# Tuning a helical minibinder against a Phormidium DUF488 protein

A phenylalanine on a helix of the target, a DUF488 family protein from Phormidium, marks the middle of this site, with hydrophobic residues on one side and polar loops nearby. All structures and effects on binding described here were computed, not measured in a laboratory.

Target sequence: MSLRIQTSCYSKVPPSPRAICISRGMPRGKQYKRYWPLAPGPWFKSVDQDEYRRRYFAQLNQLDPVEVLCDLFELTGQLDPILLCYEPPGQFCHRRLFAEWINAQCPSWEIPEMK

Starting binder, 69 residues: NEEEEIERFIYIAEFFLSLLEFAKNSGSSKEELEKAFERLKEFIRRLLKNFPPGDVEFIERILEEKANQ

Backbone model:
């Protein structure tokens, strides 16, 4: 059984104990919990999708995935995290690249996009 | 209430069991797995610092039993 992490976007998920901002910015007037290690680097607006994938996975590969999962669990107060970015479902977003990265290391760990 | 506390404790135990499975899948040697297991115990103490010591020890014991499987 795995931690039930999900991904979503700010338009669907308001601030709450489970909601974690992993983008470089945050919606105006909203106070989300934030986890900086999963936010993309300053290059995020200046590269195409192929380079974005390469740089973001390089960034993730510097992290300990067990520590990341523990950090997220602690940050929510021991609830199921919802990782948030701006892009609506189906659009290219680093939140789905994080899901790929976790699943590649442990196939039983699925991080679905919230419906 | 007692029922809600039991459910929360079970959820936390299941979380650490899933992390142990993750660590086993990413480890390649006995030494790497032992290192990952010690790191998980450190995370248990950090995440459960406000929990009773008996509950923390119970979770650690379950993880040790599963690590030897």
């Amino acid at each position: 059984m795995s931690l039930r992490i999900q991904t979503s976007c700010y338009s669907k998920v308001p601030p709450s104990p489970r909601a974690i901002c992993i983008s470089r910015g945050m919606p105006r007037g909203k106070q989300y919990k934030r986890y900086w290690p999963l936010a993309p680097g300053p290059w995020f607006k200046s590269v195409d999708q192929d380079e974005y994938r390469r740089r973001y996975f390089a960034q993730l590969n510097q992290l300990d995935p067990v520590e990341v999962l523990c950090d997220l669990f602690e940050l929510t107060g021991q609830l199921d995290p919802i990782l948030l970015c701006y892009e609506p479902p189906g659009q290219f977003c680093h939140r789905r690249l994080f899901a790929e990265w976790i699943n590649a290391q442990c196939p039983s760990w699925e991080i679905p996009e919230m419906k | 209430n007692e029922e809600e506390e039991i459910e929360r404790f079970i959820y936390i135990a299941e979380f650490f069991l899933s992390l142990l499975e993750f660590a086993k899948n990413s480890g390649s040697s006995k030494e790497e797995l032992e290192k990952a297991f010690e790191r998980l115990k450190e995370f248990i103490r950090r995440l459960l610092k406000n929990f009773p010591p008996g509950d923390v020890e119970f979770i650690e014991r379950i993880l040790e039993e599963k690590a030897n499987q």

That phenylalanine is F73. At the start, Y11, I12 and F15 on the binder's first helix surrounded it, while the binder's F22 lay among the target's P65, L69, I102, C106 and W109. The second helix added salt bridges from R39 and R46 to the target's D64 and E74.

## Design 1: L19V and R39I

Together, L19V and R39I were expected to enhance affinity over the starting binder. On helix 1, L19 had touched the target's L69 and W109, whereas valine met V66 and L69. On helix 2, I39 gave up the arginine's salt bridge to lie against the target's V66 and E67, and the binder's K35 took over the bridge to D64. Both swaps plausibly improved the greasy cover over V66, and this became the current lead.

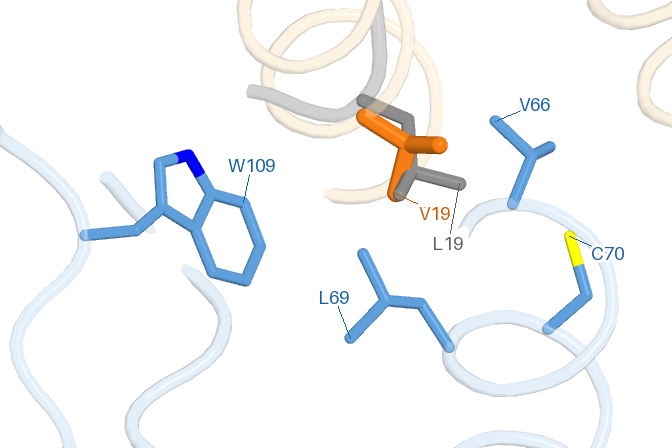
L19V beside the target's V66, L69, C70 and W109, with the old side chain gray, the new one orange and target residues blue. Dashes in these pictures mark polar contacts in a single prediction; the text goes by what most predictions agree on, which may be fewer bonds.

## Design 2: F43I and R46P

The pair F43I and R46P was computed to be strongly unfavorable, with no reliable binding mode. On helix 2, F43 had covered the target's C70, F73 and E74, and R46 had bridged to E74. Proline removes that charge and tends to break helices, making it a natural suspect.

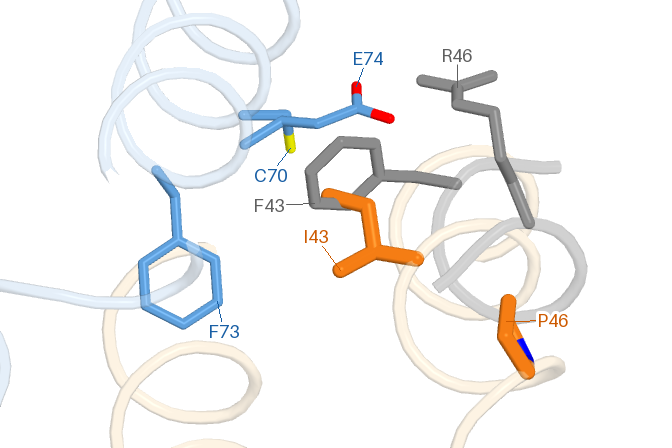
F43I and R46P near the target's C70, F73 and E74.

## Design 3: E14M, I39L and F43I

Combining E14M, I39L and F43I was expected to reduce affinity sharply, and the binder could not be placed with certainty. E14 had made a backbone hydrogen bond with the target's S2, while I39 touched V66 and E67. Reshaping two neighboring helix 2 side chains may have spoiled their fit.

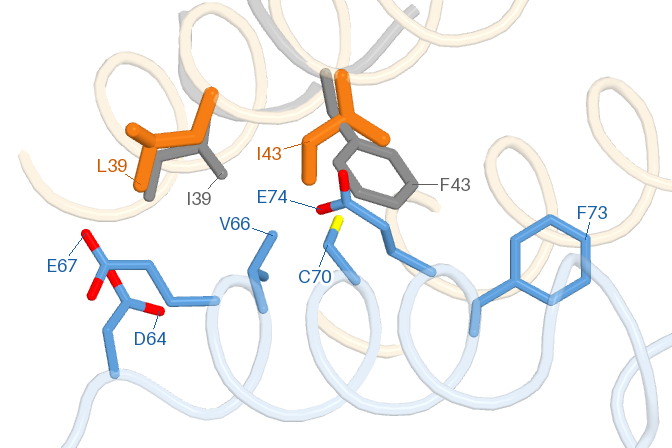
F43I and I39L, overlaid on the earlier pose, near the target's V66, E67, C70 and F73.

## Design 4: S26T and A36L

With S26T and A36L, the computed effect was very unfavorable and the complex was ill defined. The binder's loop residue S26 had touched the target's Q105, and A36 on helix 2 had rested against V66. Leucine may be too large for a spot that alanine already filled.

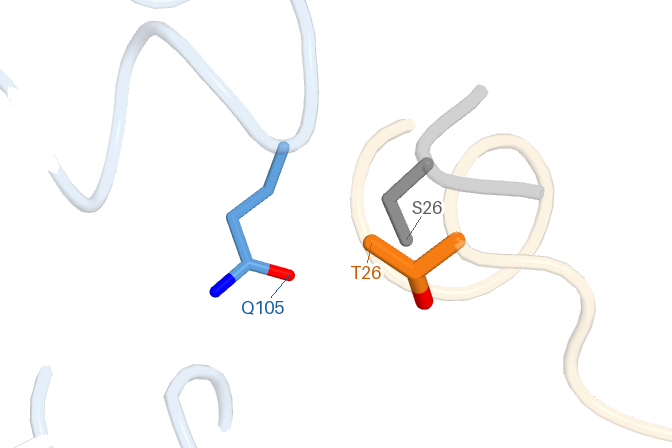
S26T next to the target's Q105.

## Design 5: S26H and I39W

A large drop in affinity was expected from S26H plus I39W, which yielded no dependable pose. Both put rings where smaller side chains had met the target, at Q105 and at V66 and E67 respectively. Crowding is a reasonable guess.

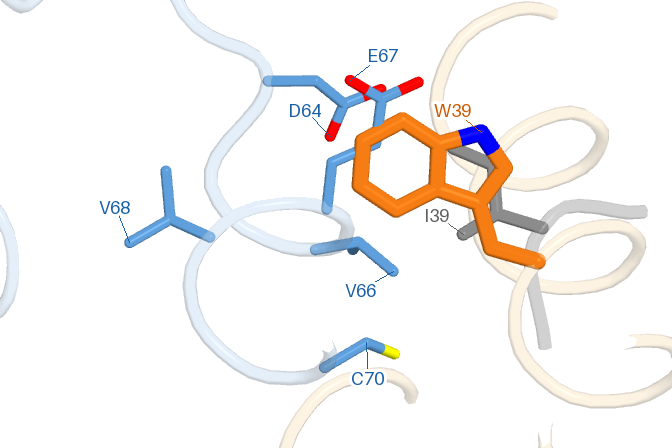
I39W, overlaid on the earlier pose, near the target's D64, V66, E67 and C70.

## Design 6: I12F and V19A

I12F with V19A was computed to be highly unfavorable, leaving the binder's position uncertain. I12 had fitted against the target's F73 and Q78, and V19 against V66 and L69. Helix 1 may have been overfilled at one spot and hollowed out at the other.

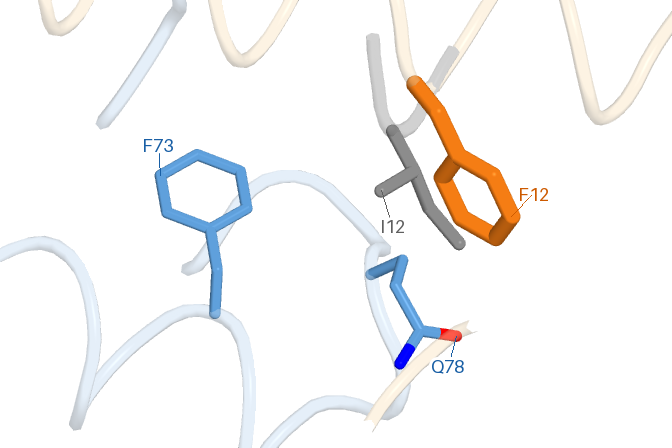
I12F beside the target's F73 and Q78.

## Design 7: V19S and L47F

Swapping in V19S and L47F was expected to reduce affinity greatly, and no trustworthy complex emerged. Serine offers little to the target's nonpolar V66 and L69, while phenylalanine adds bulk where L47, on helix 2, had met F73 and Q78. Either could have been responsible.

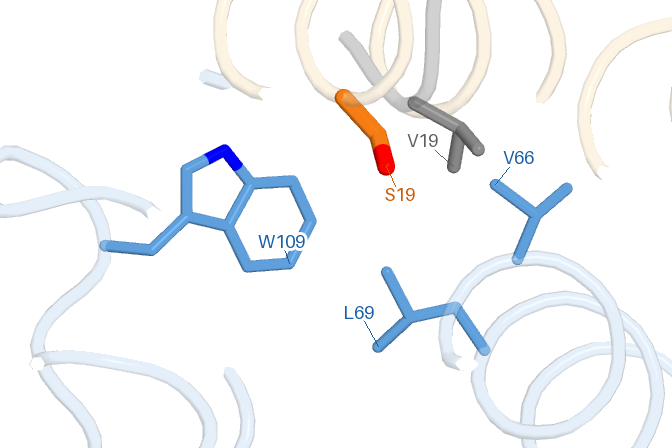
V19S, overlaid on the earlier pose, near the target's V66, L69 and W109.

## Design 8: E14D, S18Q and L47V

The trio E14D, S18Q and L47V was expected to enhance affinity greatly. D14 traded a backbone hydrogen bond with the target's S2 for a salt bridge with R4. S18 had only grazed the target, but the longer Q18 hydrogen-bonded to S2 and lay against R4 and W109. V47 kept the contact with the target's Q78 and let go of F73.

The binder's Y11 also gained contacts with the target's R4, L79 and D80 backbone, although F15 lost L3 and C70. Better polar pairing with the target's N-terminal loop probably helped, but no swap was tested alone. All three entered the current lead.

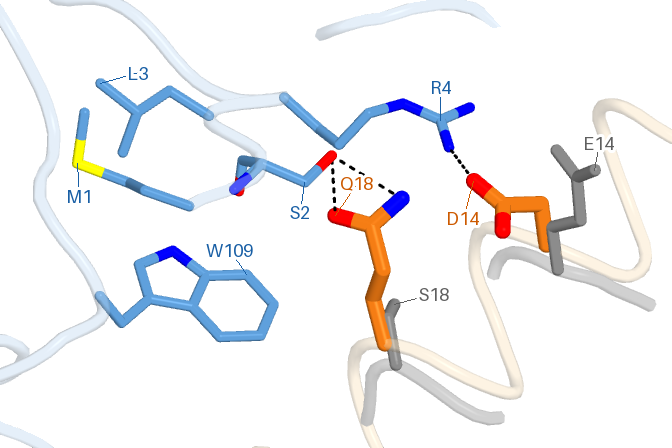
S18Q and E14D facing the target's M1, S2, R4 and W109.

## Design 9: I12V, K35I and F43I

I12V, K35I and F43I were jointly computed to be very unfavorable, without a credible pose. Valine shortened the side chain facing the target's F73 and Q78, K35I removed a positive charge near D64, and F43 lost the ring that had covered C70, D71 and E74. F43I had now appeared in three such outcomes, but always with other swaps.

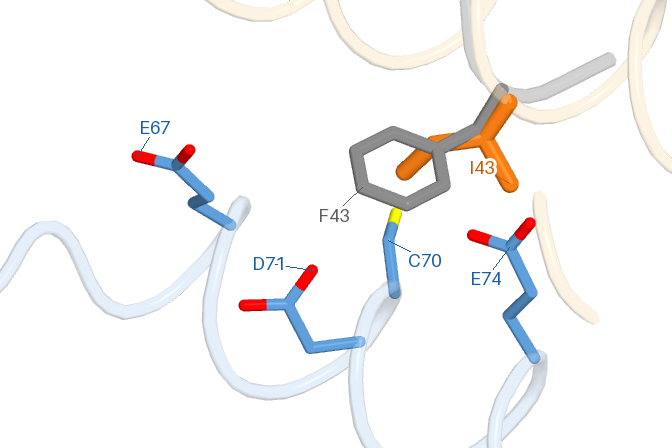
F43I, overlaid on the earlier pose, near the target's C70, D71 and E74.

## Design 10: N25E and I62T

Affinity was expected to fall with N25E and I62T. N25 on helix 1 had only skimmed the target, whereas E25 touched C106 and hydrogen-bonded to S108. However, the binder's D14 and Y11 lost their bridge and packing with the target's R4, which may have outweighed the gain. Position 62 on helix 3 made no lasting target contact either way.

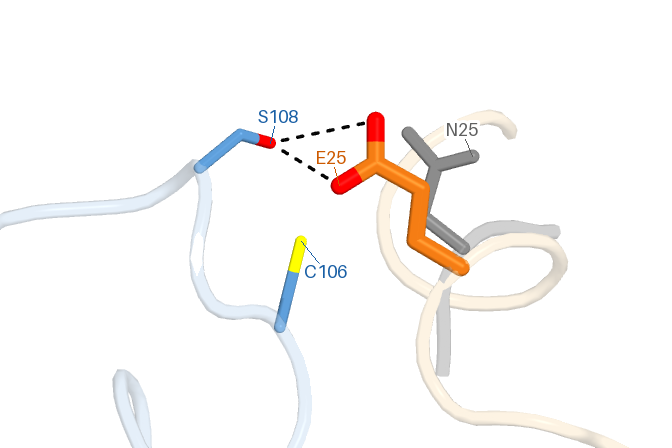
N25E beside the target's C106 and S108.

## Design 11: F22W and F43W

The double swap F22W and F43W was computed to be strongly unfavorable. F22 had nestled among the target's P65, L69, I102, Q105, C106 and W109, but W22 kept only C106. W43 reached the target's Q78 and hydrogen-bonded to the C70 backbone. The binder shifted and its Y11 lost hold of L79 and D80, suggesting that the larger rings did not fit the earlier pose.

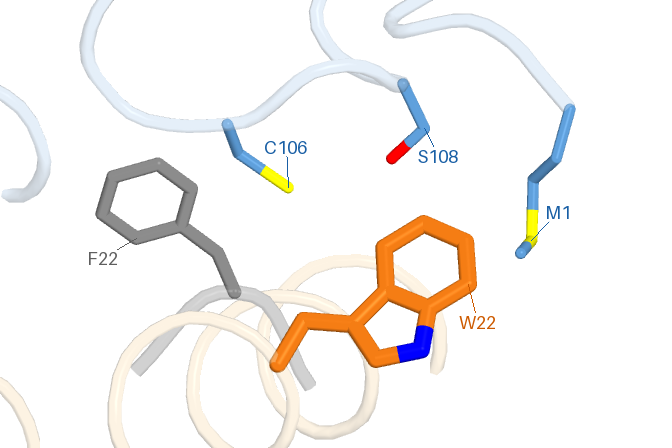
F22W near the target's M1, C106 and S108, with the old binder overlaid on the new pose.

## Design 12: Y11H, Q18S and S26A

Y11H, Q18S and S26A were expected to reduce affinity. Y11 had hydrogen-bonded to the target's R4 and D80 and touched F73 and L79, while the shorter histidine retained only F73. S18 stayed with the target's W109 but lost S2 and R4, and A26 still touched Q105. The binder's D14 also lost its bridge to R4, so the cost probably came from loosening this polar network.

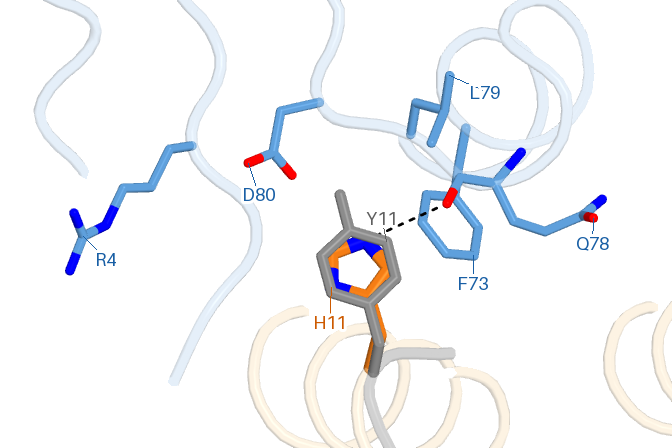
Y11H among the target's R4, F73, L79 and D80.

## Design 13: Q18S and F22D

For Q18S with F22D, the computed result was severely unfavorable and the pose unresolved. The previous design had kept a pose despite Q18S, so suspicion falls on F22D. It put a charge where a ring had met the target's L69, I102 and W109, and burying a carboxylate is costly.

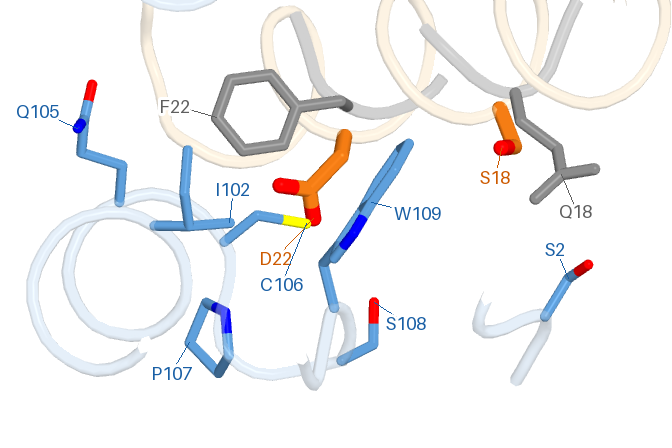
F22D and Q18S, overlaid on the earlier pose, near the target's S2, I102, C106 and W109.

## Design 14: F43S and D55Y

F43S and D55Y were computed to be favorable. S43 kept the phenylalanine's contact with the target's C70, dropped D71 and hydrogen-bonded to E74. The binder's F15 regained C70, and its E21 reached M1. A small hydroxyl may suit this acidic edge better than the bulkier side chains tried there. Position 55 on helix 3 had no consistent target contact, though an indirect effect remains possible. Both swaps joined the current lead.

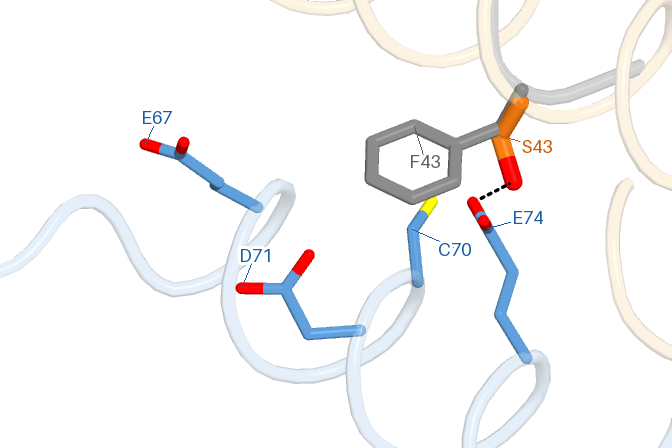
F43S near the target's C70, D71 and E74.

## Design 15: F16L and F22I

Introducing F16L and F22I was expected to reduce affinity substantially. On helix 1, L16 lost the phenylalanine's contact with the target's F73. I22 still touched the target's P65, L69, C106 and W109 but no longer reached I102 or Q105. Being hydrophobic was apparently not enough at one or both positions.

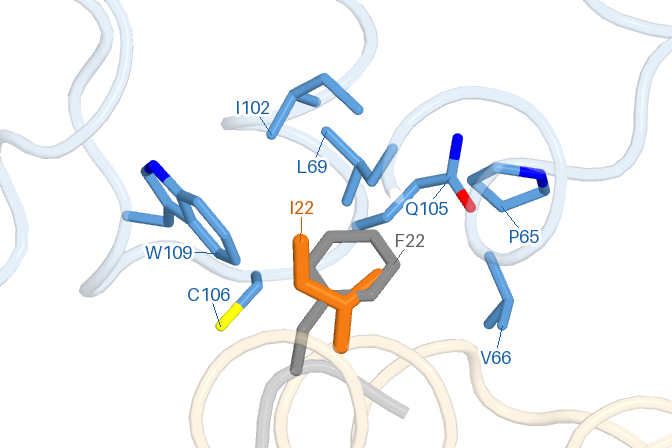
F22I among the target's P65, L69, I102, Q105, C106 and W109.

## Design 16: R8Q and F15W

R8Q and F15W were computed to be roughly neutral. Q8 lost the arginine's hydrogen bonds to the backbone of the target's G77 and Q78. W15 kept the target's L69 and F73, gave up C70 and reached R4 and P81. Loss and gain may have cancelled, and neither swap was kept.

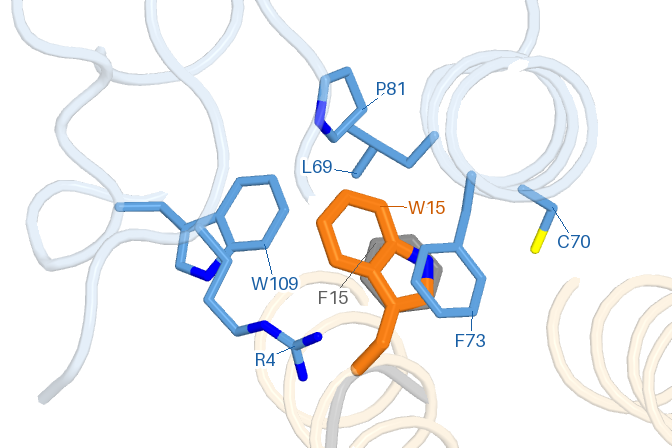
F15W among the target's R4, L69, C70, F73 and P81.

## What this target wants

Design 14 was the best overall, carrying E14D, S18Q, L19V, R39I, F43S, L47V and D55Y. Its interface was confidently modelled, and it was expected to enhance affinity greatly over the start.

Final binder: NEEEEIERFIYIADFFLQVLEFAKNSGSSKEELEKAFEILKESIRRVLKNFPPGYVEFIERILEEKANQ

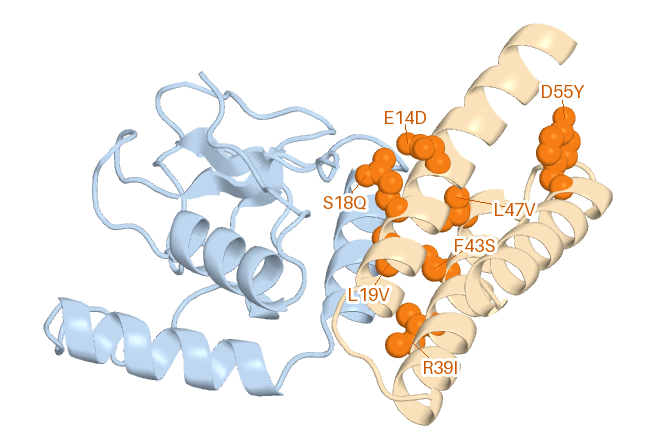
The final complex, with the target pale blue, the binder pale orange and side chains that differ from the start as orange spheres.

The predictions favor a hydrophobic stripe along the binder's first helix: I12, F15 and F16 around the target's F73, V19 over V66 and L69, and phenylalanine at 22 in the pocket by W109. Beside it, they favor the binder's Y11 and D14 engaging the target's D80 and R4, with Q18 reaching toward W109 and the N-terminus. On helix 2, they favor compact A36 and I39 over the target's V66, a small V47 by Q78, and K35, S43 and R46 pairing with the acidic D64 and E74.

Since swaps always came in groups, the warnings are inferences. The predictions argue against replacing the binder's F22, shrinking V19 or Y11, adding bulk at 36, 39, 43 or 47, and putting proline in helix 2.